Sequence edits at the interface of a nanobody and a RelE/StbE family toxin

The target was a RelE/StbE family addiction module toxin from Hyphomicrobiales, modelled with this sequence: MWTIRVEKRALKDISRLQRSDQRRILDFLENRLAQRDNPRELGEALTGPLAGLWKYRVGSFRILTRIDDSAIAIWVVQVGDRREVYR

The starting binder was a 119-residue nanobody (VHH): EVQLVESGGGLVQPGRSLTLSCAASGFTVSSSIMGWYRQAPGKQRELVAAISRSITVYADSVKGRFTISRDNAKNSIYLQMNSLRPEDTALYYCARSDGFFGEENFPYWGQGTQVTVSS

Predicted starting complex, target first:
Amino acid sequence: MWTIRVEKRALKDISRLQRSDQRRILDFLENRLAQRDNPRELGEALTGPLAGLWKYRVGSFRILTRIDDSAIAIWVVQVGDRREVYR
Amino acid sequence: EVQLVESGGGLVQPGRSLTLSCAASGFTVSSSIMGWYRQAPGKQRELVAAISRSITVYADSVKGRFTISRDNAKNSIYLQMNSLRPEDTALYYCARSDGFFGEENFPYWGQGTQVTVSS
């Protein structure tokens, strides 16, 4: 089971959302992503300047992560609407 | 009905460690989002760390030094504080949340335990 760690930017991103959207994102992280043997299967590897990050889609939102296999940890680095992620 | 009792605070020298404990009653810690907040004199209360079943959050100022953990059998959470600095001096509160983020999502608070880091 993976540990999900939320960085300061992502915490701020999530806290600004409506409560129902917060629950959708947290539900995905807790019940889908953390429970997966290989969390990369649920997402897409990013390239270019964002190489090394993984993106996940929850409705209109995108979740950017960094995966640390040695610590069995997934760092959530950014969350936002698809138009706002990467800014 | 809901009670949160912090313990483990004290006076310690810089560079030392402390472990804070929070015993909960009236609800189950394992099914809750729990957190540690702190308030230094003259400053606003700030999040230190929070934990759910699979998610942990840390303030940047404590990352790498503090670890939040949970013991479901004892219905308790802990904050392991290593490499303590004078700026960690504050009243530390245990809190229970109905959401993961922001003080407005933590309606239940303990009385706090004082941590003073001074030589």

Both chains are numbered sequentially, without an antibody numbering scheme. The site combined a target strand, carrying Ile4 and Val6, with a neighbouring helical surface. There the hydrophobic Leu11, Ile14, Leu26 and Leu29 lay among polar residues, including Ser15, Arg19, Glu30 and Asn31. In the starting design, the binder's CDR2 loop paired with the strand through backbone hydrogen bonds and also reached target Glu30, while its CDR3 loop rested against the helices.

All structures and binding outcomes described here were computed predictions, and none was measured experimentally. Each variant was made from the best design up to that point, called the working design, and compared with it.

The first edit, Asp98Glu, lengthened a CDR3 side chain that formed a salt bridge with target Arg19. In our computational screen, it was predicted to leave binding about unchanged. Glu98 held no steady target contact, and binder Val57 lost its packing against target Leu11. This suggested that the salt bridge contributed little, as is common for ion pairs exposed to water. The starting design was retained.

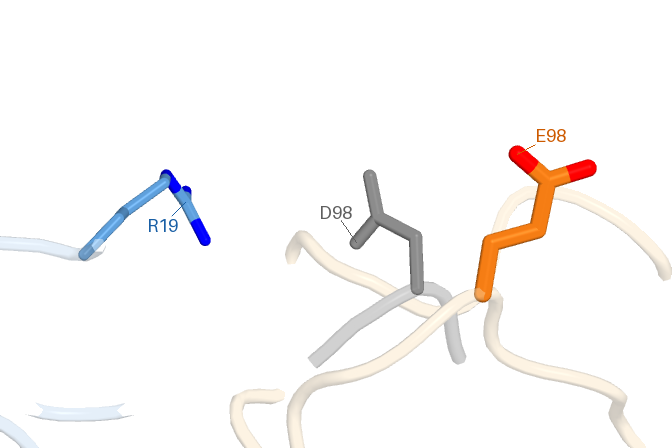
Asp98Glu beside target Arg19, with the old side chain in gray, the new one in orange and the target residue in blue. These views use one predicted model apiece and draw its polar contacts as dashes; the description keeps to bonds found in a majority of the models.

Ile55Leu/Phe101Tyr changed both loops. Binder Ile55 had rested against target Ile4, Leu29 and Glu30, and binder Phe101 against target Leu11, Ile14, Ser15 and Leu26. For predicted binding, the pair was very harmful, and it was dropped. The nanobody could no longer be placed confidently on the target, so there were no reliable contacts from which to apportion the loss.

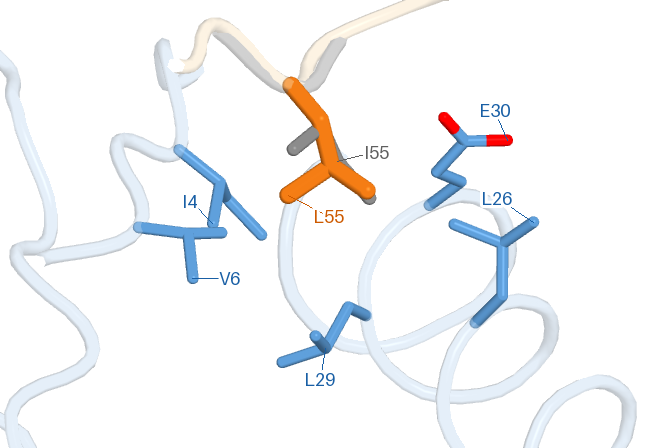
Ile55Leu with target Ile4, Val6, Leu26, Leu29 and Glu30.

Tyr58Met replaced a CDR2 ring that only grazed target Val6. Carrying this edit, the modelled complex appeared about as stable as that of the working design. Met58 made no lasting target contact, and the hydrogen bond from binder Asn105 to target Arg19 disappeared. Neither the ring nor that bond seemed to matter much, and Tyr58 stayed.

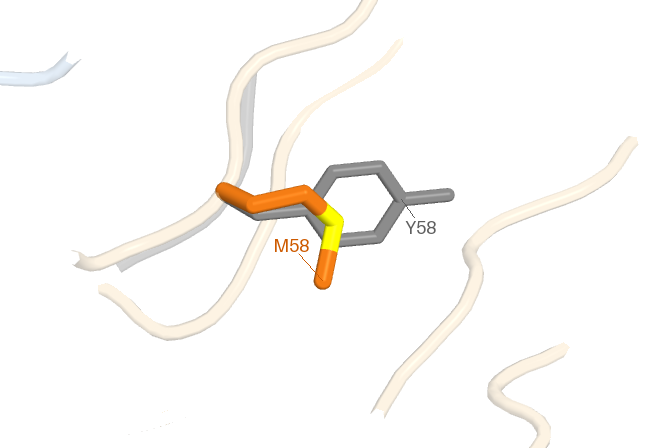
Tyr58Met, with no target residue near enough to be drawn.

Gly102Val/Pro107Lys altered two CDR3 residues, neither in steady contact with the target. The pair was predicted to strengthen binding and entered the working design. Val102 only brushed target Ser15 and Lys107 found no steady partner, but binder Phe100 gained packing against target Leu11 and Ile14. In CDR2, Arg53 lost its salt bridge to target Glu30, and Val57 loosened from target Val6 and Leu11. The benefit may have come from a reshaped CDR3 that seated Phe100 better, although this variant could not assign it to either edit.

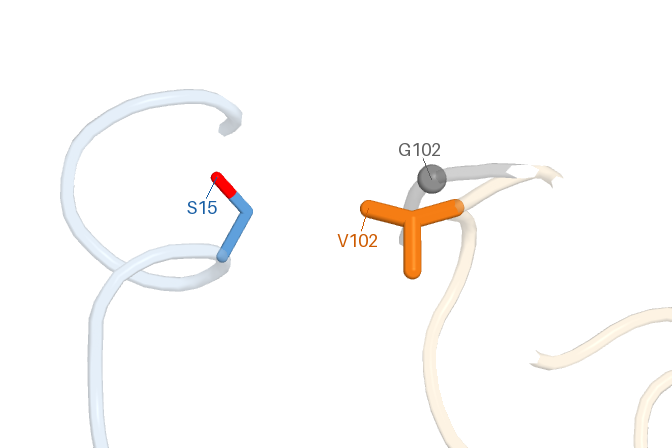
Gly102Val beside target Ser15.

Phe100Met exchanged that ring, which now lay against target Leu11, Ile14, Ser15, Gln22 and Leu26, for a flexible chain. The edit was harmful to predicted binding and was not kept. Met100 retained only target Gln22 and Leu26, and the return of the salt bridge between binder Arg53 and target Glu30 did not compensate. Methionine is hydrophobic, but it probably lacked the breadth to cover this patch.

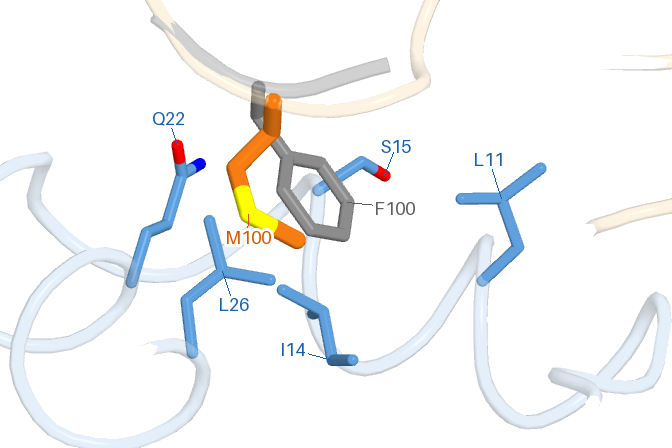
Phe100Met with target Leu11, Ile14, Ser15, Gln22 and Leu26.

Val102Ala trimmed the side chain that lightly touched target Ser15. The modelled complex appeared less stable than that of the working design, so valine stayed. Alanine also brushed Ser15, and the contacts did not explain the loss. One possibility is that a β-branched residue, which restricts backbone motion, helped hold the loop in shape.

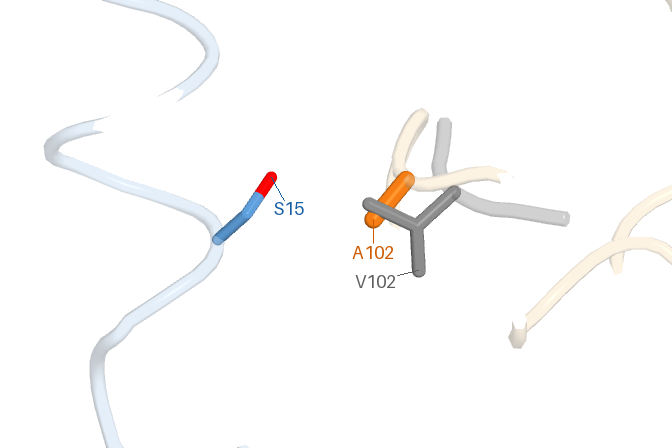
Val102Ala beside target Ser15.

Ile55Leu/Phe100Tyr moved the branch point of the CDR2 side chain lying against target Ile4, Leu29 and Glu30, and added a hydroxyl to the CDR3 ring on the helical patch. The combination was predicted to weaken binding greatly and was discarded. No trustworthy binding arrangement emerged. The earlier pair containing Ile55Leu had behaved similarly, which cast suspicion on leucine without isolating it.

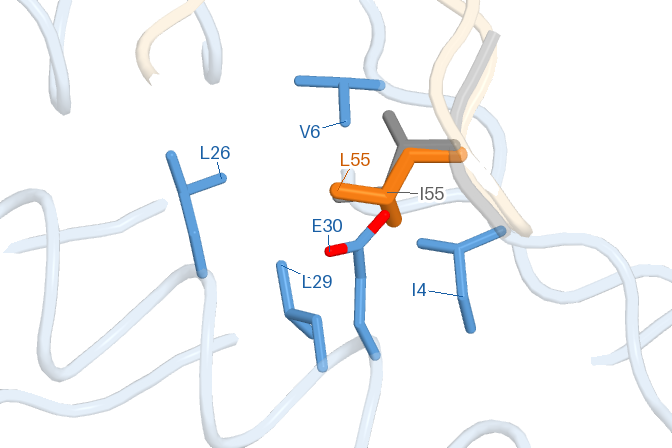
The Ile55Leu edit of this pair, with target Ile4, Val6, Leu26, Leu29 and Glu30.

Arg53Asn shortened and neutralised a CDR2 residue that hydrogen-bonded to target Asn31. For predicted binding, the edit was harmful, and arginine was retained. Asn53 lost the bond and made only glancing contact with target Glu30 and Gln35. Arginine's reach probably mattered, and its positive charge may have suited the nearby glutamate even without a steady salt bridge.

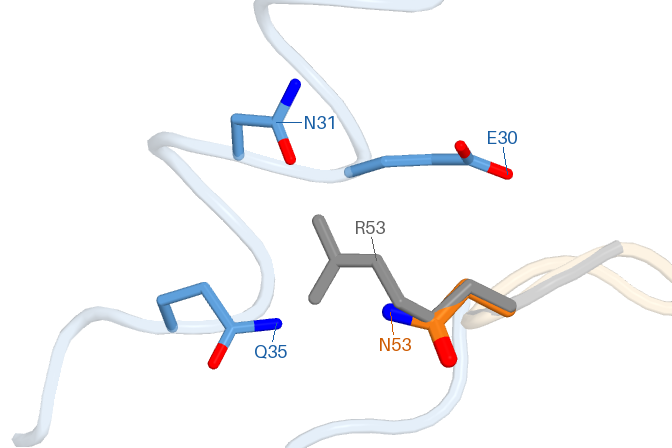
Arg53Asn with target Glu30, Asn31 and Gln35.

Val57Met/Phe100Val lengthened a CDR2 residue that skimmed target Val6 and Leu11, and shrank the residue covering the helical patch. With both edits, the modelled complex appeared less stable, and neither was kept. The binder's position was too uncertain for contacts to be read. Loss of the ring was a plausible cause, given Phe100Met, but Met57 could also have contributed.

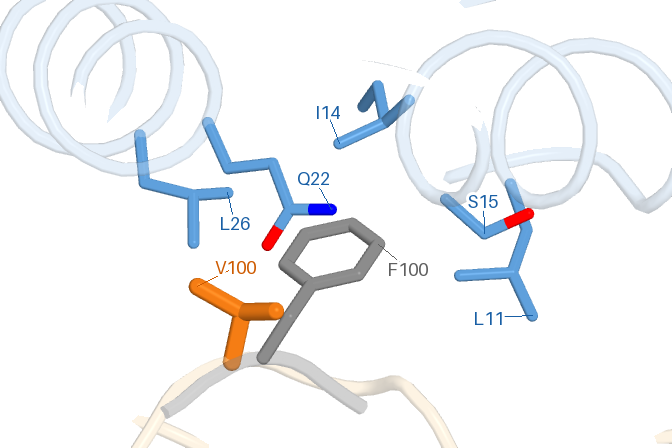
Phe100Val with target Leu11, Ile14, Ser15, Gln22 and Leu26.

Phe100Tyr/Val102Thr introduced hydroxyls on the ring over the helical patch and on the residue next to target Ser15. The pair was predicted to leave binding essentially unchanged, and the working design stood. Tyr100 covered the same target residues as phenylalanine, while Thr102 settled more closely against Ser15. Unless opposing effects cancelled, both positions tolerated some polarity when the ring and the β-branch were preserved.

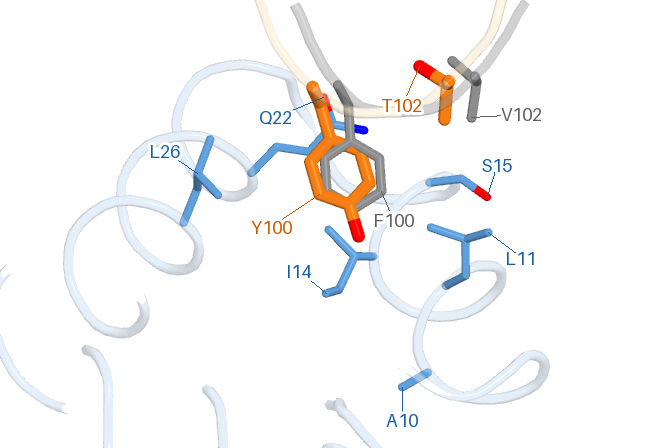
Phe100Tyr/Val102Thr with target Ala10, Leu11, Ile14, Ser15, Gln22 and Leu26.

Ile55Leu was then made alone, at the position contacting target Ile4, Leu29 and Glu30. It was detrimental to predicted binding and was rejected. Leu55 kept those neighbours and added target Val6 and Leu26, so lost contacts were not the explanation. Isoleucine favours an extended backbone and may have better supported the pairing with the target strand. The loss was smaller than in either paired variant containing this edit, so leucine alone may not have accounted for those results.

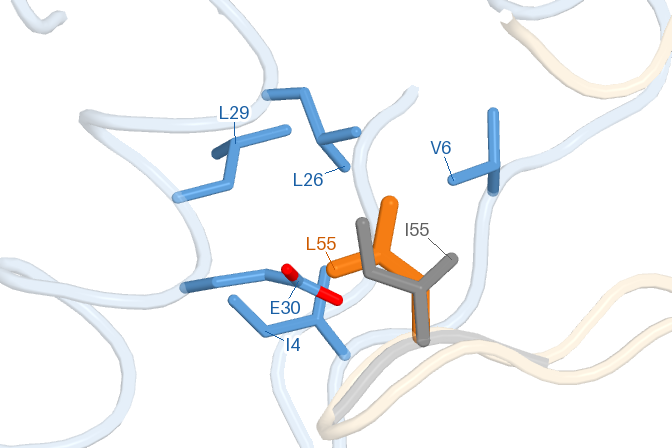
Ile55Leu as a single edit, with target Ile4, Val6, Leu26, Leu29 and Glu30.

Ser54Asp placed a negative charge on a CDR2 residue whose backbone hydrogen-bonded to that of target Ile4. The modelled complex appeared less stable than that of the working design, and the edit was dropped. Asp54 kept this bond, gained a backbone hydrogen bond to target Glu30, lay against Glu30 and Ala34, and hydrogen-bonded to target Gln35. However, its carboxylate sat near that of Glu30, and the repulsion probably outweighed the added contacts.

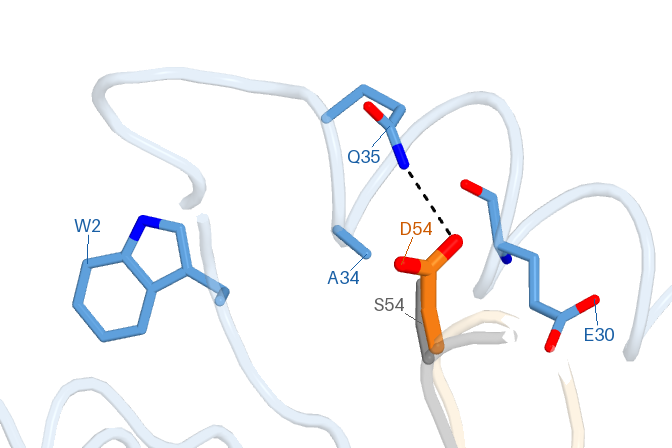
Ser54Asp with target Trp2, Glu30, Ala34 and Gln35.

Ser54Ala removed the hydroxyl from the same residue paired with target Ile4. It was predicted to strengthen binding and joined the working design. Ala54 preserved that pairing and gained packing and a backbone hydrogen bond with target Glu30, although binder Thr56 lost its backbone bond to target Val6. Aspartate had made the same gains at Glu30, so alanine's advantage probably lay in approaching closely without a like charge.

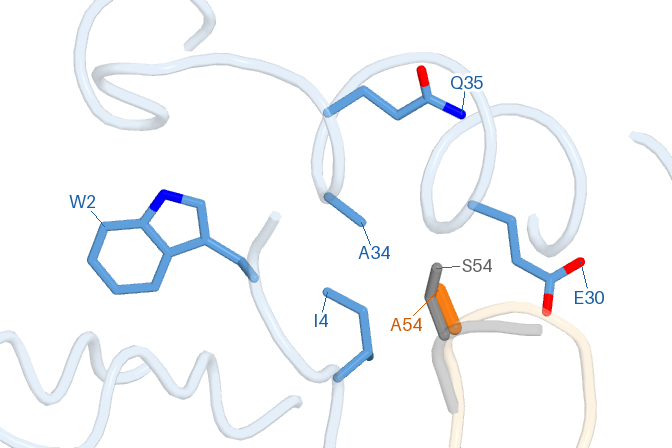
Ser54Ala with target Trp2, Ile4, Glu30, Ala34 and Gln35.

Asp98Gln/Phe100Ile replaced both the salt-bridge partner of target Arg19 and the ring on the helical patch. For predicted binding, the pair was severely harmful, and it was set aside. Gln98 had no steady target contact, and Ile100 reached only target Gln22 and Leu26. Binder Thr56 regained its bond to target Val6 and binder Asp60 met target Lys8, without offsetting the loss. The reduced coverage resembled that of Met100, but the effects of the two edits could not be separated.

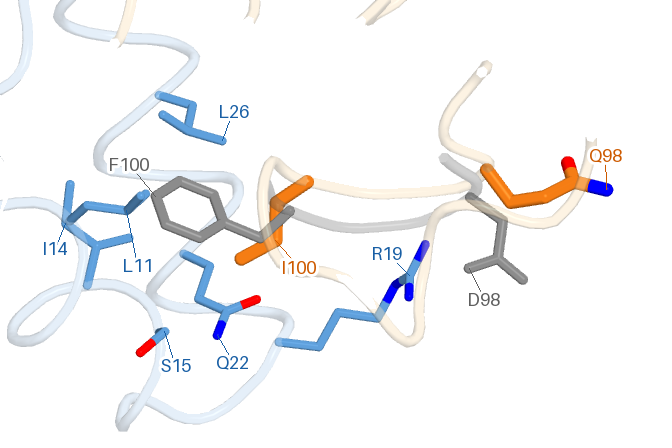
Asp98Gln/Phe100Ile with target Leu11, Ile14, Ser15, Arg19, Gln22 and Leu26.

Val102Ala was repeated with Ala54 present, where valine still only grazed target Ser15. The modelled complex again appeared less stable, and valine was kept. The light contact with Ser15 persisted, so a role for valine in loop shape remained plausible but unproven.

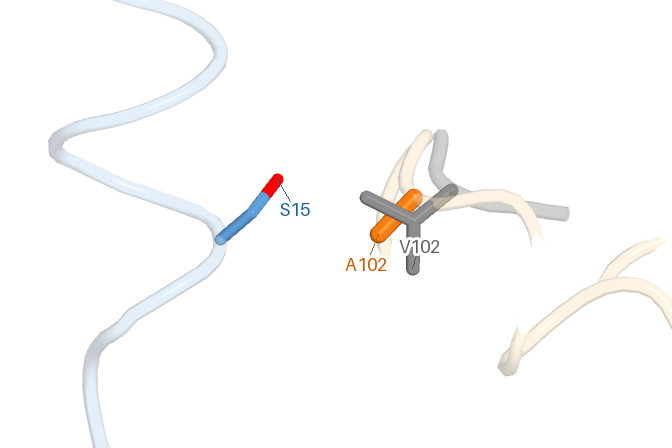
Val102Ala in the design carrying Ala54, beside target Ser15.

Phe101Pro put a backbone-constraining residue in place of a CDR3 ring that by now rested only on target Leu11. The edit was predicted to strengthen binding greatly and was carried into the working design. Pro101 itself scarcely reached Leu11. However, binder Phe100 extended its packing to target Leu29, while binder Thr56 recovered its backbone bond to target Val6 and binder Val57 its packing on that residue. Proline probably favoured a CDR3 conformation that let both loops sit well together.

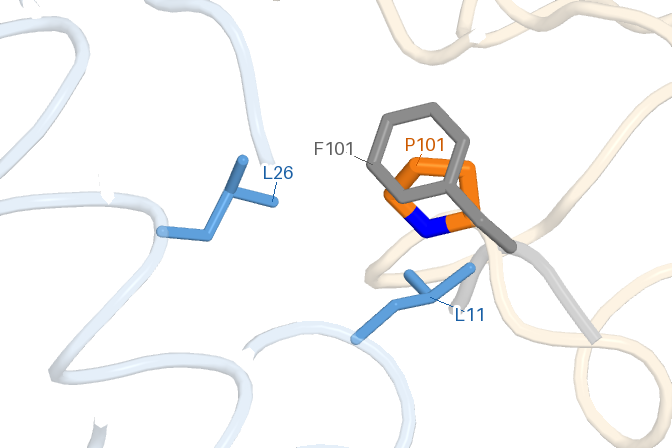
Phe101Pro with target Leu11 and Leu26.

Asp98Thr removed the charge that paired with target Arg19. For predicted binding, this was inconsequential, and aspartate remained. Thr98 engaged the same arginine through hydrogen bonding, including a backbone bond. As with Asp98Glu, the salt bridge appeared dispensable.

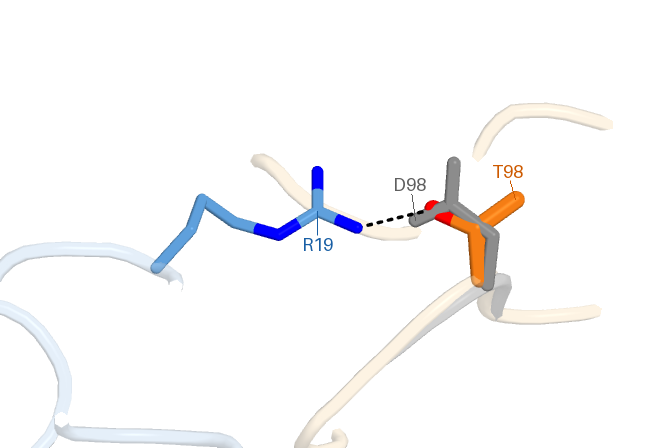
Asp98Thr beside target Arg19.

Asp98Trp replaced the same partner of target Arg19 with a large aromatic residue. Carrying it, the modelled complex appeared far less stable than that of the working design, and it was rejected. Trp98 lay against Arg19 and formed a backbone hydrogen bond with target Arg23, while binder Lys107 no longer sat near the like charge of Arg19. These seemingly favourable changes did not explain the result. Since glutamate and threonine were tolerated, the bulk of the indole may have disturbed the fit of the loop.

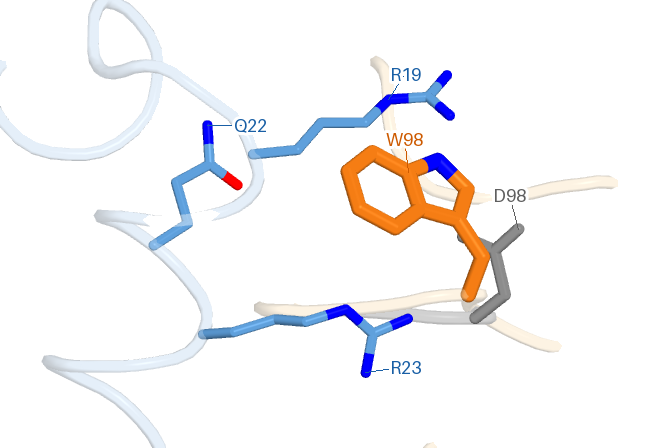
Asp98Trp with target Arg19, Gln22 and Arg23.

The best design overall carried Ser54Ala/Phe101Pro/Gly102Val/Pro107Lys. It was predicted to bind far better than the starting nanobody, and its interface was modelled with confidence.

Its sequence was: EVQLVESGGGLVQPGRSLTLSCAASGFTVSSSIMGWYRQAPGKQRELVAAISRAITVYADSVKGRFTISRDNAKNSIYLQMNSLRPEDTALYYCARSDGFPVEENFKYWGQGTQVTVSS

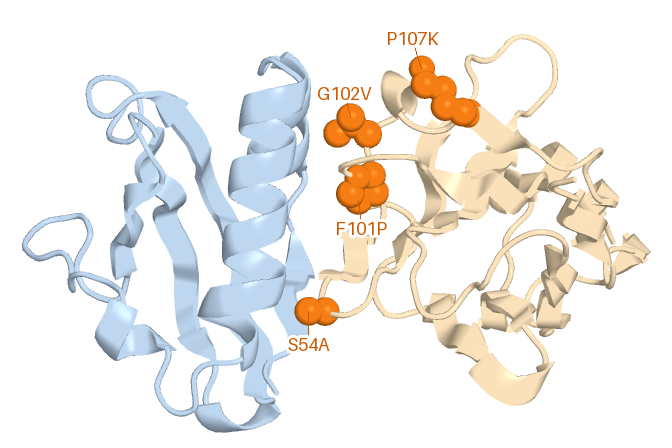
The whole final complex, with the target in pale blue, the binder in pale orange and the side chains that differ from the start as orange spheres.

Taken together, the predictions favoured a binder that paired with the target strand while covering the hydrophobic face of the helices. In CDR2, the backbones of residues 54 and 56 bonded to target Ile4 and Val6, with Val57 packed alongside, while Ser52 and Arg53 engaged target Glu30. The preferred side chains were a long, positive arginine at binder position 53, a small, neutral alanine at 54 and a β-branched isoleucine at 55.

In CDR3, the predictions favoured an aromatic ring at position 100 over target Leu11, Ile14, Gln22, Leu26 and Leu29. Phenylalanine served, and tyrosine was tolerated alongside Thr102. Proline at 101 and a β-branched residue at 102 were preferred, probably because they positioned that ring. Position 98 accepted aspartate, glutamate or threonine. Lys107 was never tested alone and ended near the like charge of target Arg19, so its value remained unknown.

The changes to avoid, by these predictions, were an acid at binder position 54 beside target Glu30, asparagine at 53, leucine at 55, tryptophan at 98, loss of the ring at 100 and alanine at 102. Extra contacts at an edited residue were an unreliable guide, since Leu55 and Asp54 gained them and weakened predicted binding, whereas Pro101 hardly met the target and greatly improved it.